# Mutations in a minibinder against a Bacillota dehydratase medium subunit

Target, the dehydratase medium subunit: MRAYEEIKPAVVIYCEDENAGSAYLNRICEGLEEEGVPFEVVIKSGDEPEFMAQNAARDSRIGIGIFLGRDGTCLLQHTKMPYNMPVMKIHGRLASAGDYRRLGANAARLAKNVPLSF

Starting minibinder, 72 residues: QKFSEEQLEQFKETVKFFAKKFIQIFKQYKEEMKKAKKKGKKGEKAKKKFISQLIKMIIRFIQFLINFFNNN

In silico complex, binder last:
């Protein structure tokens, strides 16, 4: 068996192509970076945000996923939550930049086992 | 009786998730109260934060229970 490179536990972010490099994505990443939690961004598209967030969580070794949709809708999810009850949801048309940063920070807090900030 | 094995497993895992969140809120409260006592303070800010976090998490847990039993 070959020696394995260290694989960091990471929050997985599924991001639709329209938001690759976007301010929305940058705000989420800032929230995660402030808390010092590693994350991976994967470009994926899908029509059902709740399933996309669930799949991102399942793709994460620590069970924490984020879906950022093309319209700015953003879901934070954990594998232990039902698909239709994300930990946090941002409605893109009503959201501020601070909301995306807070979602990223909450993803990190979830990973660090500290209370969430709604 | 109407619940599949998969539904019961999901229920157990979600309950464990919420239990962990309640424990985290309690632990944070204990730490903040300990810090307030070291500074000679009564910890009123920590108490209000604890109550707010607890109420919000109870509401989310109740929402989960309603969601689970209404969707079977």

The site consists largely of two target loops, around K80 to M85 and N113 to P115. On binder helix 1, Q10 and T14 hydrogen-bond to the backbone of target K80, and E13 forms a salt bridge with its side chain. Binder F17 rests against target H78, K80, M81 and L110, and binder F18 also meets M81. Further along, binder K20, Q24 and Q28 cover target N113 and P115. From helix 2, R60, F64 and N67 reach target P82, N84, M85 and P86.

All structures and binding effects described here are predicted by computation, and none is measured. Each design mutates the working design, meaning the best binder so far.

1. Predicted binding after Q28S and K56N is stronger. The smaller S28 still lies against target P115, while N56 grazes target F118 where lysine has no stable partner. Binder Q53 also gains contact with P115, and binder K20 loses its packing against target N113. These small shifts do not clearly explain the gain. Both mutations enter the working design.

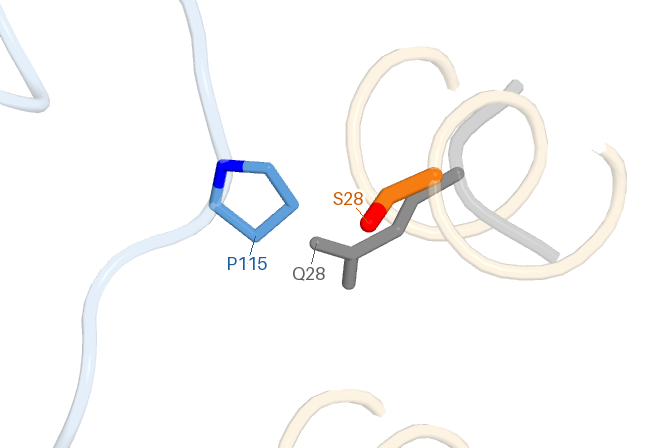
Q28S beside target P115, with the old side chain in gray, the new one in orange and target residues in blue. The close-ups each come from a single predicted structure, whose polar contacts are dashed; a bond that most other predictions lack is treated as absent in the text.

2. Our model suggests that E13K with F17H severely hinders recognition of the target. No reliable bound arrangement emerges. E13K replaces the salt-bridge partner of target K80 with a like charge, and F17H puts a smaller, more polar ring where phenylalanine meets target M81 and L110. Either could be responsible, and neither is kept.

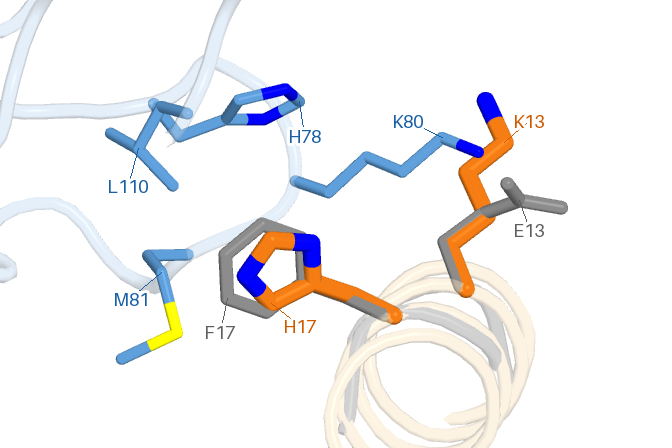
F17H and E13K overlaid on the earlier pose, with target H78, K80, M81 and L110.

3. The computed binding call for Q24E, Q53Y, R60A and N67L is a large loss. The binder cannot be placed with confidence. In the working design, R60 hydrogen-bonds to the backbone of target P86 and V87, N67 to target N84, and Q24 to target N113. Alanine and leucine side chains cannot form such bonds, which may contribute. The set is discarded.

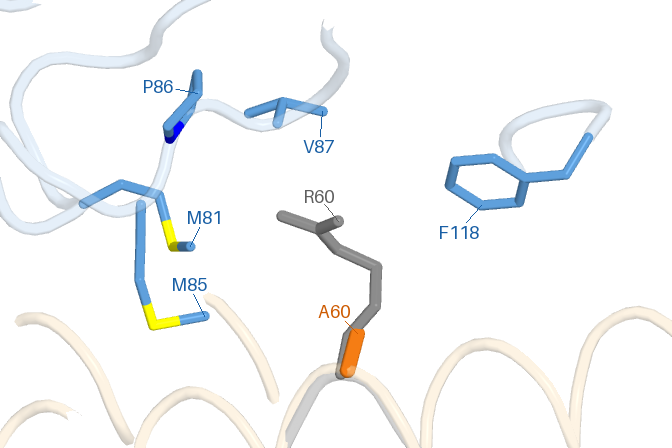
R60A overlaid on the earlier pose, near target M85, P86, V87 and F118.

4. Here Q10V, T14Y, Q24N and N56V sharply lower predicted binding. The complex is left uncertain. Binder Q10 and T14 normally bond to the backbone of target K80, but valine has no polar side-chain group, and tyrosine may be too long to replace threonine. Q24N also shortens the reach toward target N113. The working design stands.

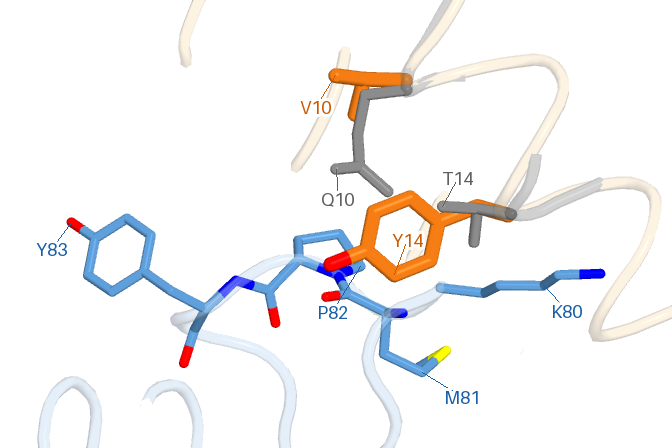
T14Y and Q10V overlaid on the earlier pose, with target K80, M81, P82 and Y83.

5. If the binder takes on R60Q and F64L, its engagement with the target is expected to be greatly impaired. The model finds no dependable placement. Glutamine may fall short of the target P86 and V87 backbone that arginine reaches, and leucine offers target P82 and M85 less surface than phenylalanine. Both mutations are dropped.

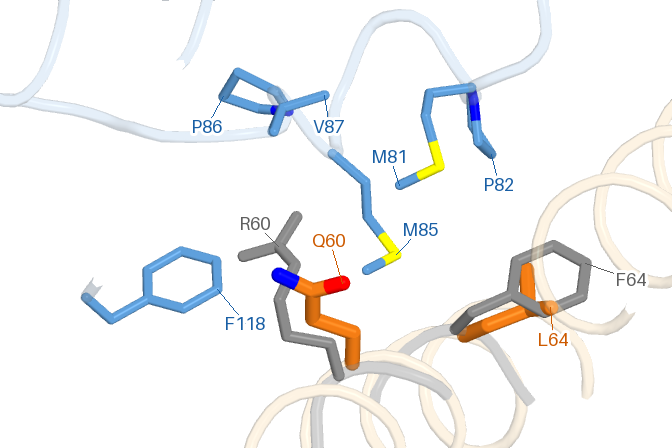
R60Q and F64L overlaid on the earlier pose, near target P82, M85, P86 and V87.

6. Modelled binding after F17N and I25K is far weaker. The bound geometry is unresolved. Both mutations put polar groups at nonpolar contacts: binder F17 against target M81 and L110, and binder I25 against target P115. Lost hydrophobic burial is a plausible cause, and the pair is set aside.

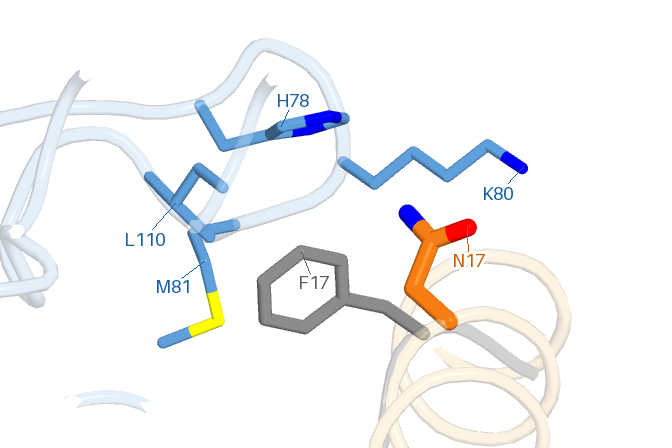
F17N overlaid on the earlier pose, with target H78, K80, M81 and L110.

7. Our model suggests that F18A with K20Q strongly hinders recognition. The new contacts cannot be trusted, but the old ones offer a clue. Alanine removes the ring that covers target M81, probably leaving a gap, while K20Q alters a hydrogen-bond partner of target N113. Neither is retained.

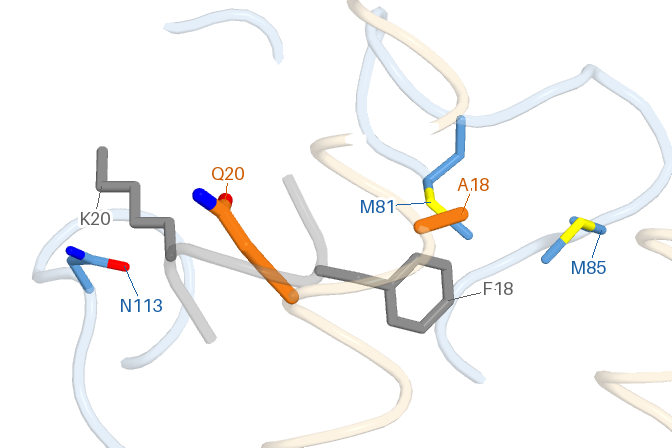
F18A and K20Q with target M81, M85 and N113.

8. The predicted call for E13D, F17Y, K20Y and Q24S is a large loss of binding. No convincing complex results. Tyrosine keeps the ring of F17 but adds a hydroxyl that may fit poorly among target H78, M81 and L110. Both binder side chains that bond to target N113 change too, so the cause is ambiguous. The working design is unchanged.

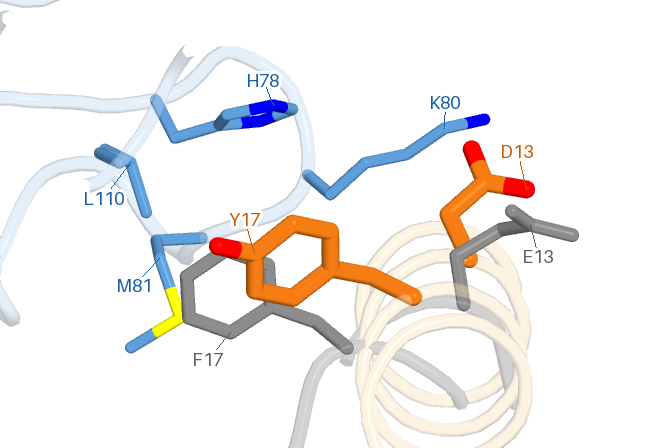
F17Y and E13D with target H78, K80, M81 and L110.

9. Here F17L and Q53S greatly lower computed binding. The binder's position becomes uncertain. Leucine is still nonpolar, which suggests that the patch around target M81 and L110 may need the size or flatness of phenylalanine. However, Q53S also trims a side chain that meets target P115. Neither is carried forward.

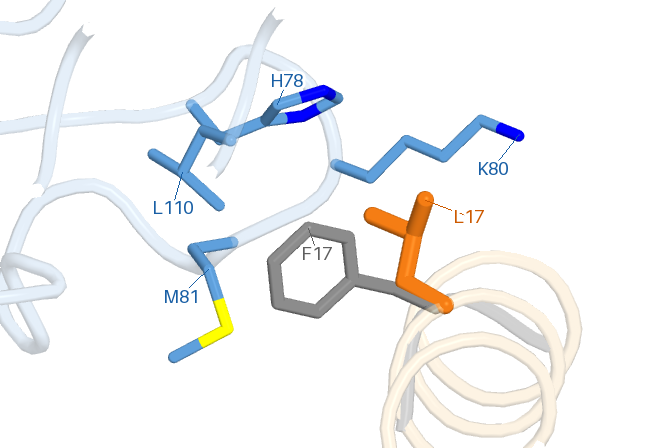
F17L overlaid on the earlier pose, with target H78, K80, M81 and L110.

10. If the binder takes on V15M and K16E, its engagement is predicted to be enhanced. Binder K16 has no lasting target contact, whereas E16 forms a salt bridge with target K80. It takes over that role from binder E13, which now simply rests against the lysine. Position 15 has no stable target contact before or after, so the charge reversal is the likelier cause, though it is not tested alone. Both mutations join the working design.

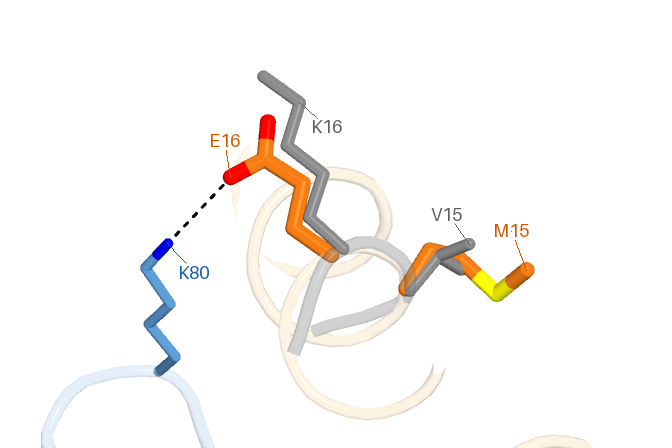
K16E and V15M with target K80.

11. Computed binding after E13D and N56P is stronger. D13 stays against target K80 and P56 against target F118, like the residues they replace. Binder M57 gains contact with target L116, while binder N67 loses its hold on target N84 and M85. Proline usually strains a helix, and the contacts do not establish why it is tolerated here. Both mutations are adopted.

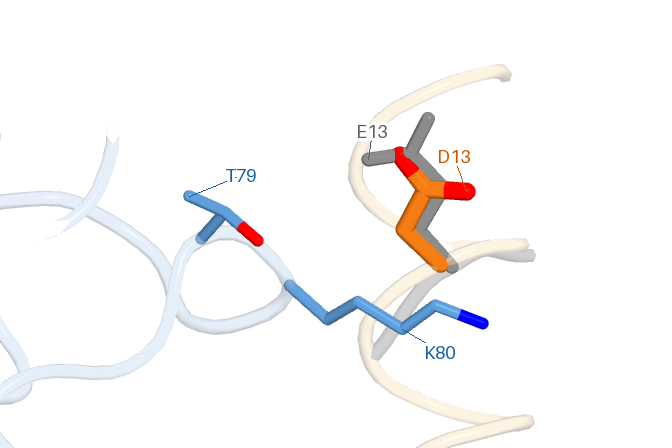
E13D with target T79 and K80.

12. Our model suggests that T14V with R60Y hinders recognition. Y60 keeps hydrogen bonds to the backbone of target P86 and V87 and adds contacts with target M81 and M85. V14 lies against target M81 and P82 but lacks threonine's bonds to the target K80 backbone. Binder Q10 and K20 also lose their bonds to target K80 and N113, respectively. These polar losses may outweigh the added contacts, and the pair is dropped.

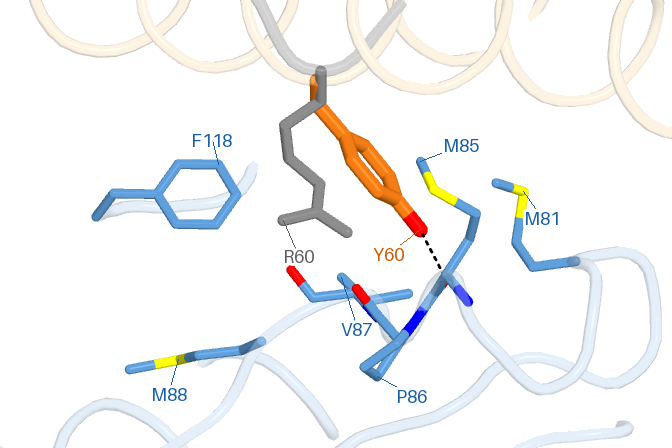
R60Y with target M81, M85, P86, V87, M88 and F118.

13. The modelled binding call for F17N, K21P, I25D and F64M is a large loss. No credible placement is found. The set alters the binder's packing against target M81, L110, P115 and M85 at once, and the proline may also distort helix 1. Their effects cannot be separated, and none is kept.

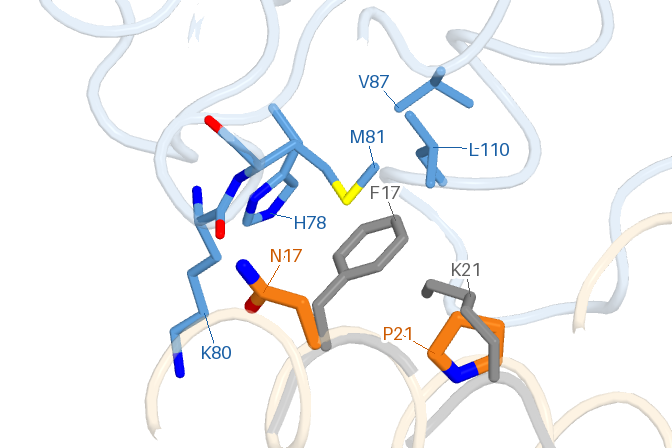
F17N and K21P overlaid on the earlier pose, near target H78, M81, V87 and L110.

14. Here D13H, K20Y, Q24R and Q63L steeply lower predicted binding. The bound arrangement is poorly defined. Binder K20 and Q24 both hydrogen-bond to target N113, and their bulkier replacements may crowd that loop. D13H also removes a negative charge beside target K80. The working design stays as it is.

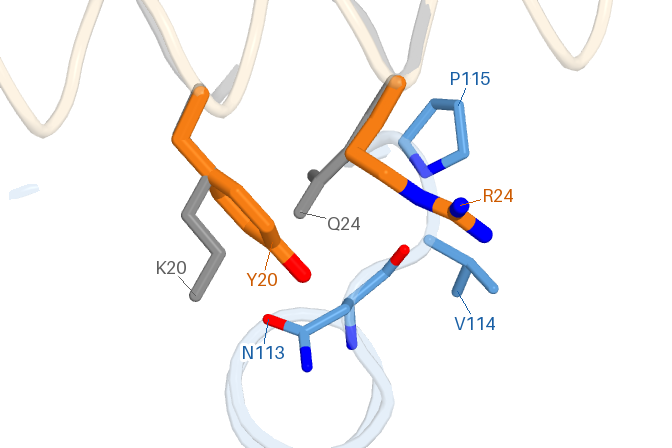
Q24R and K20Y overlaid on the earlier pose, with target N113, V114 and P115.

15. If the binder takes on K21L and R60Y, its engagement is expected to be severely impaired. It docks differently: position 21 moves from target L110 to M81, and Y60 lies on target P82 and M85 without arginine's backbone hydrogen bonds. Tyrosine keeps those bonds in design 12, so R60Y alone need not force this rearrangement. Neither mutation is retained.

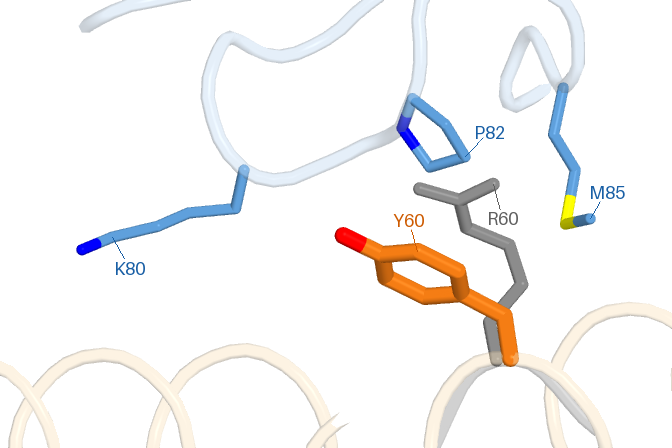
R60Y with target K80, P82 and M85, the old binder overlaid on the new pose.

16. Predicted binding after K21Q, Q24A, Q53H and N67W is stronger. Where N67 only brushes target M85, W67 spreads across target P82, N84 and M85. A24 gives up a hydrogen bond to target N113 but fits against both N113 and V114. H53 remains on target P115, Q21 only skims target L110 and L116, and binder F17 trades contact with target K80 for V87. The broad tryptophan ring may compensate for lost polar contacts, although no mutation is isolated. All four are adopted.

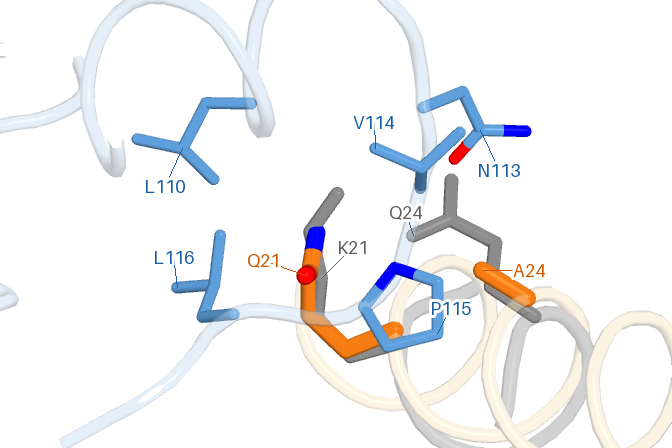
Q24A and K21Q with target L110, N113, V114, P115 and L116.

Design 16 is the best overall, with predicted binding far stronger than at the start. Relative to the starting binder, it carries E13D, V15M, K16E, K21Q, Q24A, Q28S, Q53H, K56P and N67W, and its interface is modelled with confidence.

Final sequence: QKFSEEQLEQFKDTMEFFAKQFIAIFKSYKEEMKKAKKKGKKGEKAKKKFISHLIPMIIRFIQFLIWFFNNN

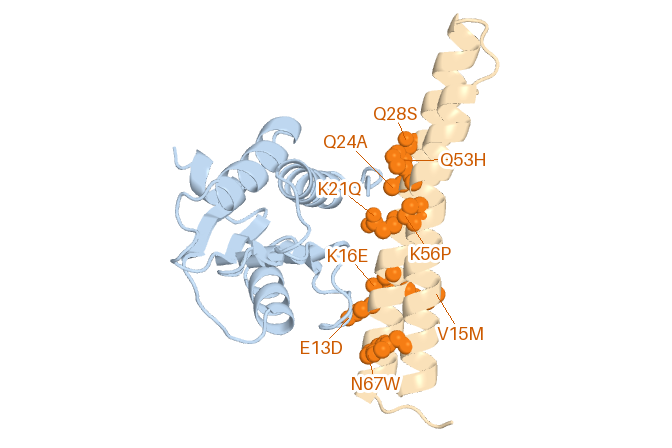
The final complex, with the target in pale blue, the binder in pale orange and side chains that differ from the start as orange spheres.

The predictions favor an aromatic core on the binder: F17 against target H78, M81, V87 and L110, F18 against M81, and F64 and W67 over P82 and M85. Around it, they favor side chains that hydrogen-bond to the target backbone, with binder Q10 and T14 at target K80 and binder R60 at target V87. An acidic residue at binder position 16 complements the charge of K80. Along the target loop from N113 to F118, the favored contacts are mostly packing, supplied by binder K20, the small A24 and S28, H53, and the nonpolar I25, P56 and M57.

The predictions disfavor replacing binder F17, even with leucine or tyrosine, and likewise replacing T14, F18, R60 or F64. They also argue against lysine at binder position 13, tyrosine at 20 and a charge at 25. Every design combines mutations, so these preferences for individual positions remain inferences.